Mutations in an antibody Fv directed at a DUF2789 protein

The target was a DUF2789 domain-containing protein: MEAPTHNLPALFKQLGLADDPESIDRFIATHSPLKPELHLADAFFWSKSQADFLRTEVLDDADWAEVVDQLDVLLRKGRGG

The starting antibody Fv was: VH: QVQLQESGPGLVKPSETLSLTCTVSGFSISNSYLHWVRQAPGKGLEWLGVIDGLGITGYNTPFTSRLTISVDTSKNQFSLKLSSVTAADTAVYYCARLDPEYGAHWGQGTLVTVSS VL: EIVLTQSPDFQSVTPKEKVTITCRASQSVSKYLHWYQQKPDQSPKLLIKHASTLESGIPSRFSGSGSGTDFTLTINSLEAEDAATYYCQQDLSGPLTFGQGTKLEIK

The predicted pose of the binder on its target:
Amino acid sequence: MEAPTHNLPALFKQLGLADDPESIDRFIATHSPLKPELHLADAFFWSKSQADFLRTEVLDDADWAEVVDQLDVLLRKGRGG
Amino acid sequence: QVQLQESGPGLVKPSETLSLTCTVSGFSISNSYLHWVRQAPGKGLEWLGVIDGLGITGYNTPFTSRLTISVDTSKNQFSLKLSSVTAADTAVYYCARLDPEYGAHWGQGTLVTVSS
Amino acid sequence: EIVLTQSPDFQSVTPKEKVTITCRASQSVSKYLHWYQQKPDQSPKLLIKHASTLESGIPSRFSGSGSGTDFTLTINSLEAEDAATYYCQQDLSGPLTFGQGTKLEIK
Repeated sequence: MEAPTHNLPALFKQLGLADDPESIDRFIATHSPLKPELHLADAFFWSKSQADFLRTEVLDDADWAEVVDQLDVLLRKGRGG
Repeated sequence: QVQLQESGPGLVKPSETLSLTCTVSGFSISNSYLHWVRQAPGKGLEWLGVIDGLGITGYNTPFTSRLTISVDTSKNQFSLKLSSVTAADTAVYYCARLDPEYGAHWGQGTLVTVSS
Repeated sequence: EIVLTQSPDFQSVTPKEKVTITCRASQSVSKYLHWYQQKPDQSPKLLIKHASTLESGIPSRFSGSGSGTDFTLTINSLEAEDAATYYCQQDLSGPLTFGQGTKLEIK
């Protein structure tokens, strides 16, 4: 049987953050856009454990890497106005 | 205009908790990163941590076990608690908005002395 | 953690001379390096943002240059009121860090 879905709400739950759609949208709006040169896990608003998870799971799990890439893209979108 | 003002006790006994509040006016803290920075007498600036309007925090590594930063958006305030203090925690404490796009804004600073 | 190392720690300078302060980062901070001035008993004041952009209200004798790991703050003709401690600061990567400071005194 396939494992539970690796998606953005699951990532937020794994990071210990509120994972409802409204909370995710507010998180992205508050923290975007990230500086182009910044690696996602190096942002100053992560705890050490959150940053370590983001670094480690990108390397070890392709399904998490894809979701982390989705978050990365969302956090780097310019505000469209 | 943007203003930040620290408040709290200037004297704290060793092993107790240092507690400060920053009152902010001239901007909404809901969309801002708000920082605490300290400076021991005669020493340089040391970043303690940050909070956003959602209450998400990042702490400098030496302080992760002792530092709590919190926000009250209804009062436009954010706070610092540093537990188990020693004389090494004696410093001027600043709250600040350190986003260059909006200009850097610092409170006036408040000296907290840890003395038995 | 990105360590910022300033040079010199202290300099005694004559008015109207050119002053150069350096800041070296332990790894690239791209352009995300800022310079602050702090006078005794005052809060830090932003002078230069993003390596080279002069903050509004700051005299044009102040300038900044560099990118990546090597940065310079220049005061082209020192005024007496420039006696202060100067800090570089990076905000590319957490934790945010400051240089150890450079104290300038007037001879």

Every structure and binding verdict here came from prediction rather than measurement.

The first variant changed heavy-chain glutamate 101 (numbering each chain sequentially) to aspartate and scored about level with the starting design, which remained the incumbent. Neither side chain made a lasting contact with the target from this CDR-H3 position, so shortening it while keeping the charge probably altered little.

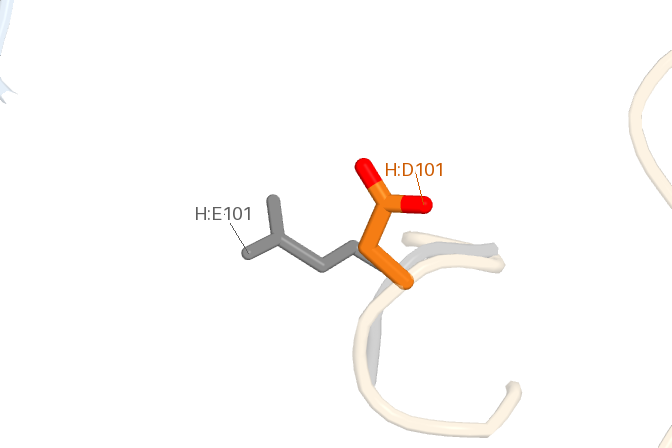
Heavy-chain glutamate 101 to aspartate, with the old side chain gray and the new one orange; target residues, blue in close-ups, are too distant to appear. Throughout, dashed lines are the polar contacts of just the one model drawn; the text follows the consensus of the predictions, so the two can differ.

Mutating light-chain leucine 92 to glutamate made the antibody less likely to bind, by the model. The CDR-L3 leucine had rested against the target's Lys35, Glu37 and Leu38, whereas the variant could not be placed reliably. A carboxylate would plausibly repel Glu37 and make a poor partner for the hydrophobic Leu38.

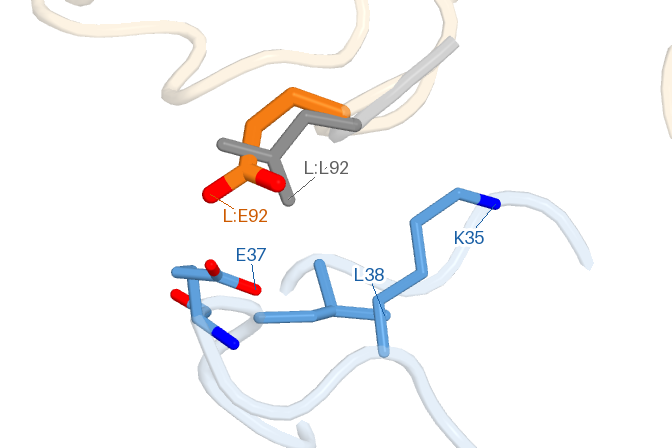
Light-chain leucine 92 to glutamate, superimposed on the earlier pose beside target Lys35, Glu37 and Leu38.

A variant combining heavy-chain valine 50 to isoleucine with light-chain leucine 92 to phenylalanine scored below the incumbent. The valine had touched target Phe44, and the leucine the target loop containing Leu38, but no dependable binding geometry emerged for their replacements. Both mutations added hydrophobic bulk, suggesting crowding, although neither could be blamed individually.

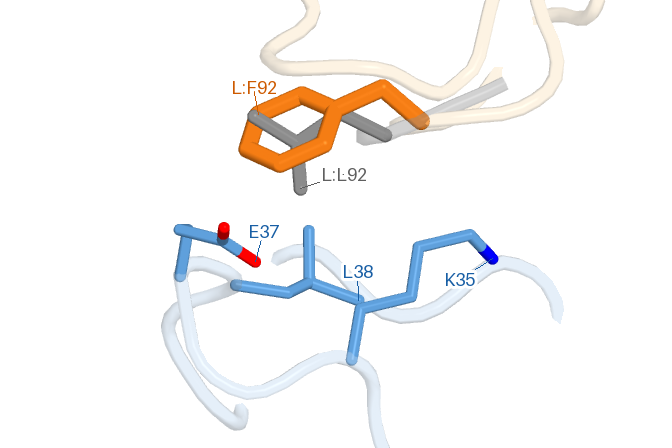
Light-chain leucine 92 to phenylalanine, with target Lys35, Glu37 and Leu38.

Heavy-chain aspartate 52 to proline, together with light-chain serine 30 to lysine, lowered the predicted likelihood of binding. The aspartate had lain against target Thr30 and hydrogen-bonded to His31, while the serine had hydrogen-bonded to target Glu37. The variant's placement was uncertain. Proline cannot reproduce aspartate's side-chain bond, and any attraction between lysine and Glu37 was apparently insufficient to rescue the pair.

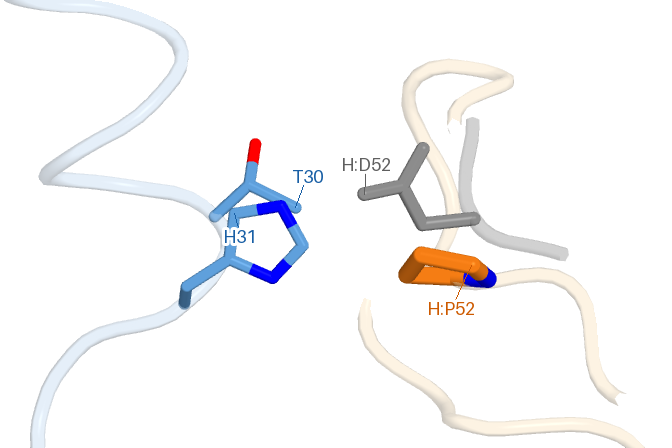
Heavy-chain aspartate 52 to proline, with target Thr30 and His31.

With light-chain leucine 92 changed to threonine, the design scored below the incumbent. Leucine's packing against target Lys35, Glu37 and Leu38 gave way to a poorly defined complex. Threonine is shorter, more polar and branched nearer the backbone. Taken with the earlier substitutions, this suggested that both leucine's shape and its nonpolar surface mattered.

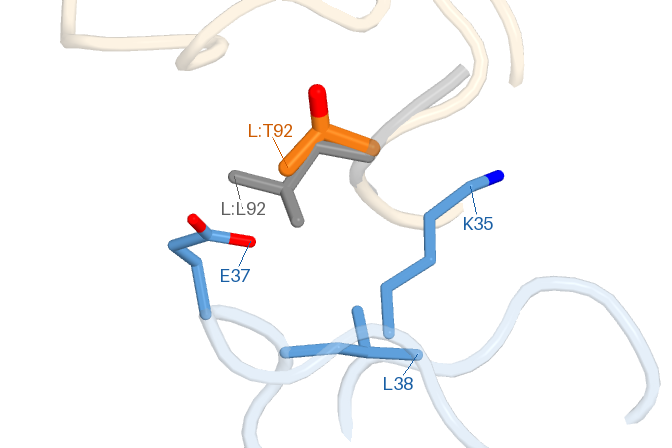
Light-chain leucine 92 to threonine, with target Lys35, Glu37 and Leu38.

The model judged light-chain serine 30 to glycine less likely to bind. Glycine removed the hydroxyl available to target Glu37, and the antibody had no well-defined position on the target. The lost interaction, a more flexible CDR-L1, or both could have been responsible.

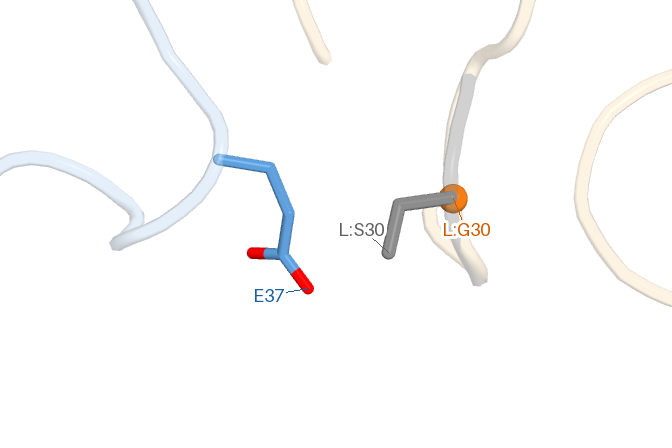
Light-chain serine 30 to glycine, with target Glu37.

Two light-chain mutations, serine 30 to arginine and glycine 94 to leucine, together scored below the incumbent. Before the change, the serine had bonded to target Glu37 and the glycine backbone to the backbone of target Asp42; afterward, the arrangement was too uncertain to read. Large side chains may have fitted poorly at either close approach, even with a complementary charge facing Glu37.

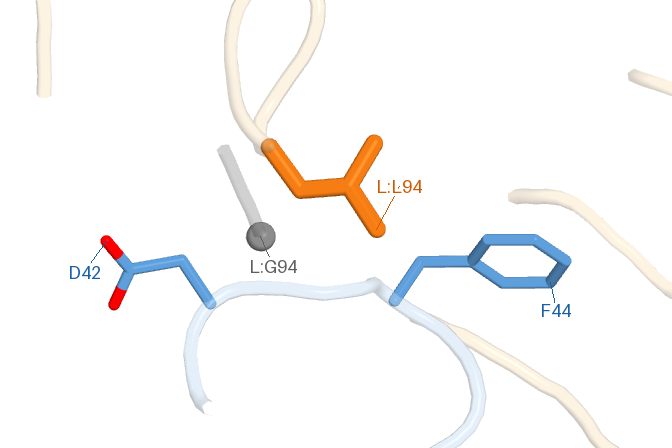
Light-chain glycine 94 to leucine, with target Asp42 and Phe44.

Heavy-chain threonine 57 to serine scored above the incumbent and was carried forward. Both versions of this CDR-H2 residue only grazed target Phe45, Trp46 and Ser47. The mutation removed a methyl group and kept the hydroxyl, but the contacts did not explain the gain.

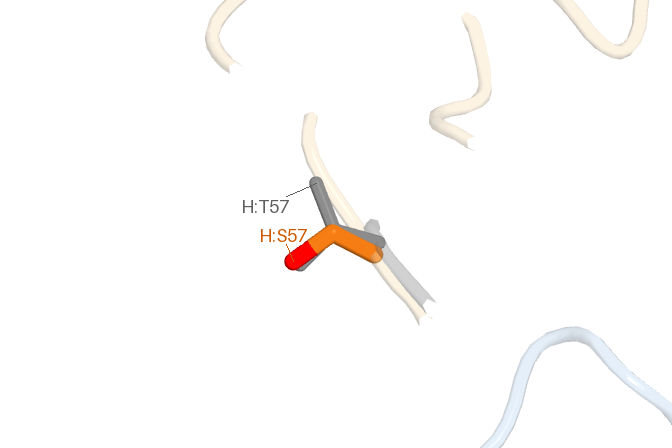
Heavy-chain threonine 57 to serine, with no target residue near enough to be drawn.

Changing light-chain proline 95 to arginine made the design far more likely to bind, by the model, and this variant became the incumbent. Proline had made no persistent target contact, whereas arginine lay against Phe44. Light-chain Ser93 also gained a backbone-to-backbone hydrogen bond with target Phe44, and heavy-chain Ile56 reached target Phe45. In exchange, heavy-chain Tyr33 lost its packing with Phe45, heavy-chain His35 with Phe44, and light-chain Leu92 with target Lys35. Arginine's long chain and flat, cationic end suit an aromatic neighbor, and removing the proline ring may also have freed CDR-L3 to meet the target backbone.

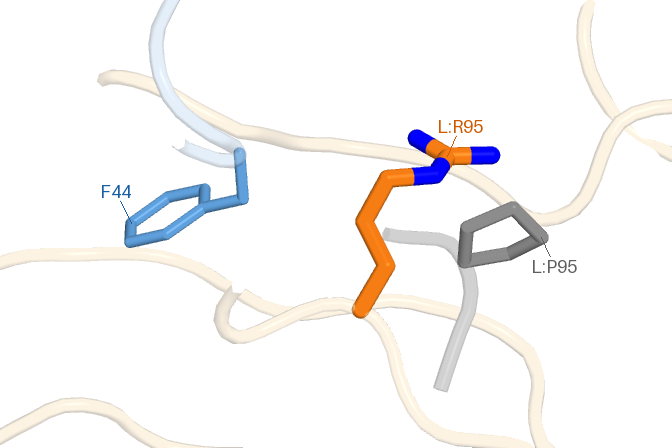
Light-chain proline 95 to arginine beside target Phe44, with the earlier binder superimposed on the variant's pose.

Light-chain glycine 94 to valine scored below the new incumbent. The glycine by now only brushed target Phe44, and valine packed against it. However, light-chain Ser93 lost its backbone bond to Phe44, and light-chain Leu92 lost contact with target Leu38. As may have happened with leucine here, an added side chain seemingly disturbed a loop shape that glycine allowed.

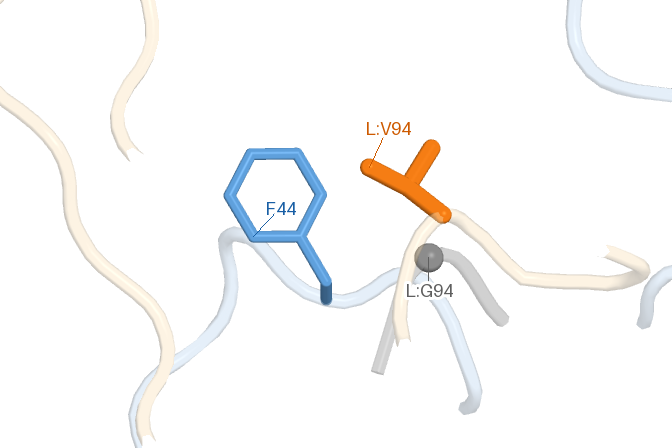
Light-chain glycine 94 to valine, with target Phe44.

The variant carrying heavy-chain valine 50 to phenylalanine fell far below the incumbent. Both residues packed against target Phe44, but the contact between light-chain Leu92 and target Leu38 disappeared. The larger ring may have nudged the target out of position, consistent with the earlier isoleucine-containing variant, although the contacts alone hardly accounted for so large a drop.

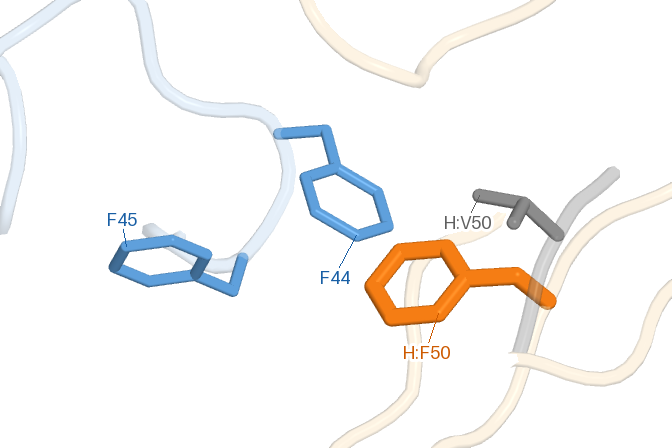
Heavy-chain valine 50 to phenylalanine, with target Phe44 and Phe45.

Pairing heavy-chain leucine 54 to phenylalanine with light-chain tyrosine 32 to phenylalanine left the antibody far less likely to bind, by the model. The leucine had covered the target's helical Arg26, Phe27 and Thr30. The tyrosine had lain against target Lys35 and Glu37, hydrogen-bonding to the latter. No trustworthy complex was obtained for the variant. Extra bulk against the helix or loss of the tyrosine hydroxyl could each have contributed.

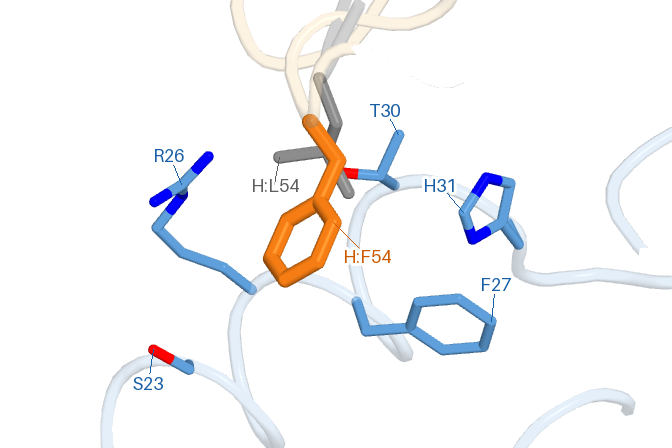
Heavy-chain leucine 54 to phenylalanine, with target Ser23, Arg26, Phe27, Thr30 and His31.

Heavy-chain isoleucine 56 to glutamate scored far below the incumbent. Isoleucine had nestled against target Phe27 and Phe45, while glutamate made only glancing contact with target Leu17, His31, Phe44 and Phe45. This largely nonpolar patch probably offered too little compensation for stripping water from a carboxylate.

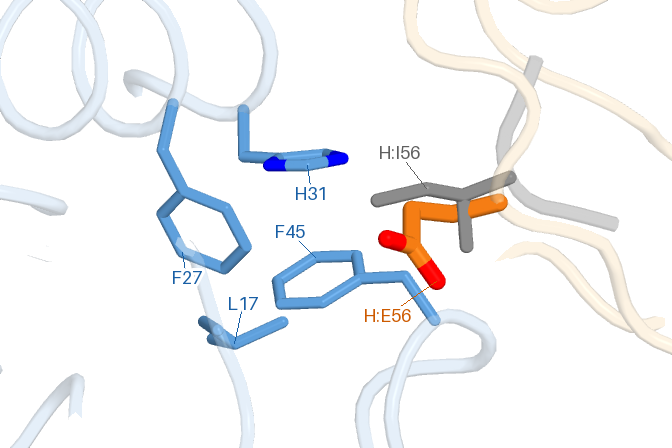
Heavy-chain isoleucine 56 to glutamate, with target Leu17, Phe27, His31 and Phe45.

Two heavy-chain mutations, tyrosine 33 to aspartate and glycine 58 to alanine, raised the design above the incumbent, and both were kept. Tyrosine had contacted target His31 and Phe44; aspartate retained only Phe44. Alanine packed against that same phenylalanine, which glycine had scarcely reached. The added methyl may have filled a gap, or the smaller residue at 33 may have eased the fit, but their contributions were not separated.

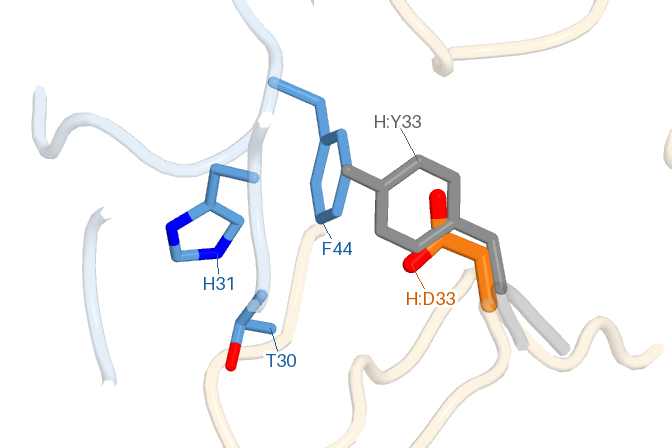
Heavy-chain tyrosine 33 to aspartate, with target Thr30, His31 and Phe44.

With heavy-chain glutamate 101 to aspartate and heavy-chain alanine 104 to asparagine, the antibody was about as likely to bind, by the model, and the incumbent stayed. Neither CDR-H3 position engaged the target consistently before or after. Light-chain Ser30 recovered a hydrogen bond to target Glu37 that had lapsed along the way, without an evident benefit.

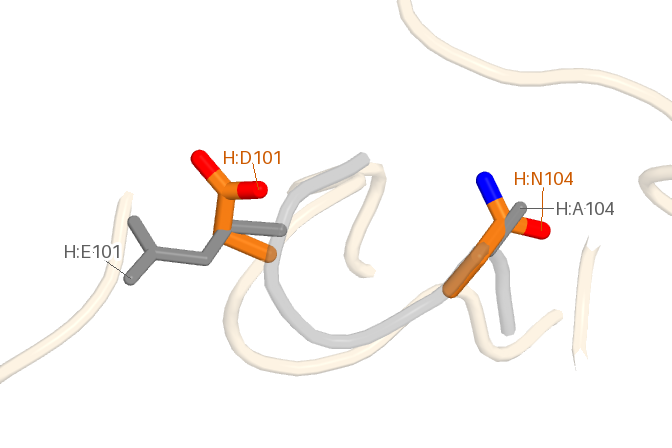
Heavy-chain glutamate 101 to aspartate and alanine 104 to asparagine, with no target residue near enough to be drawn.

The best design overall carried heavy-chain Asp33, Ser57 and Ala58 with light-chain Arg95, and it scored far above the start. Its sequence was: VH: QVQLQESGPGLVKPSETLSLTCTVSGFSISNSDLHWVRQAPGKGLEWLGVIDGLGISAYNTPFTSRLTISVDTSKNQFSLKLSSVTAADTAVYYCARLDPEYGAHWGQGTLVTVSS VL: EIVLTQSPDFQSVTPKEKVTITCRASQSVSKYLHWYQQKPDQSPKLLIKHASTLESGIPSRFSGSGSGTDFTLTINSLEAEDAATYYCQQDLSGRLTFGQGTKLEIK

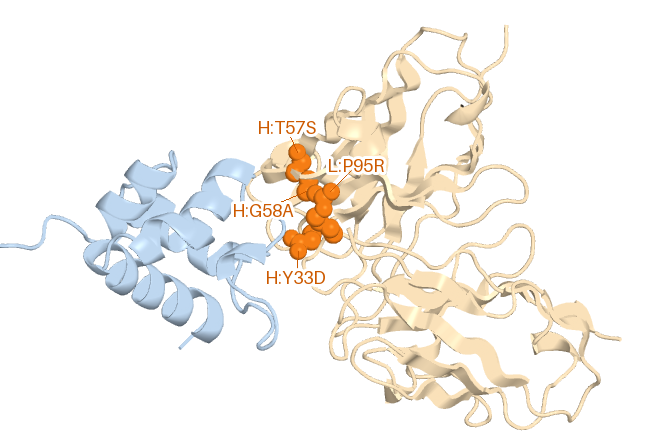
The whole final complex, with the target pale blue, the binder pale orange and the side chains that differ from the start as orange spheres.

The predictions favored a binder that surrounded target Phe44 without crowding it. Light-chain Arg95 was the most helpful single mutation, accompanied by a backbone hydrogen bond from light-chain Ser93 and best served by glycine between them. On the heavy-chain side, compact Val50 and the jointly introduced Asp33 and Ala58 met the same phenylalanine. Serine was preferred to threonine at heavy-chain position 57, for no clear structural reason.

Beyond that center, the favored design set heavy-chain Leu54 against the target helix and hydrophobic heavy-chain Ile56 against target Phe27 and Phe45, with heavy-chain Asp52 bonding to target His31. The target loop from Lys35 to Leu38 was held by light-chain residues: hydroxyl-bearing Ser30 and Tyr32 at Glu37, the Asp91 backbone at Lys35, and Leu92 at Leu38.

The predictions disfavored an acid at heavy-chain 56, an aromatic ring at heavy-chain 50, acidic or small polar residues at light-chain 92, glycine at light-chain 30 and a branched side chain at light-chain 94. Replacements at heavy-chain 52 and 54 and light-chain 32 were tried only in paired mutations, so the case for conserving each was less direct.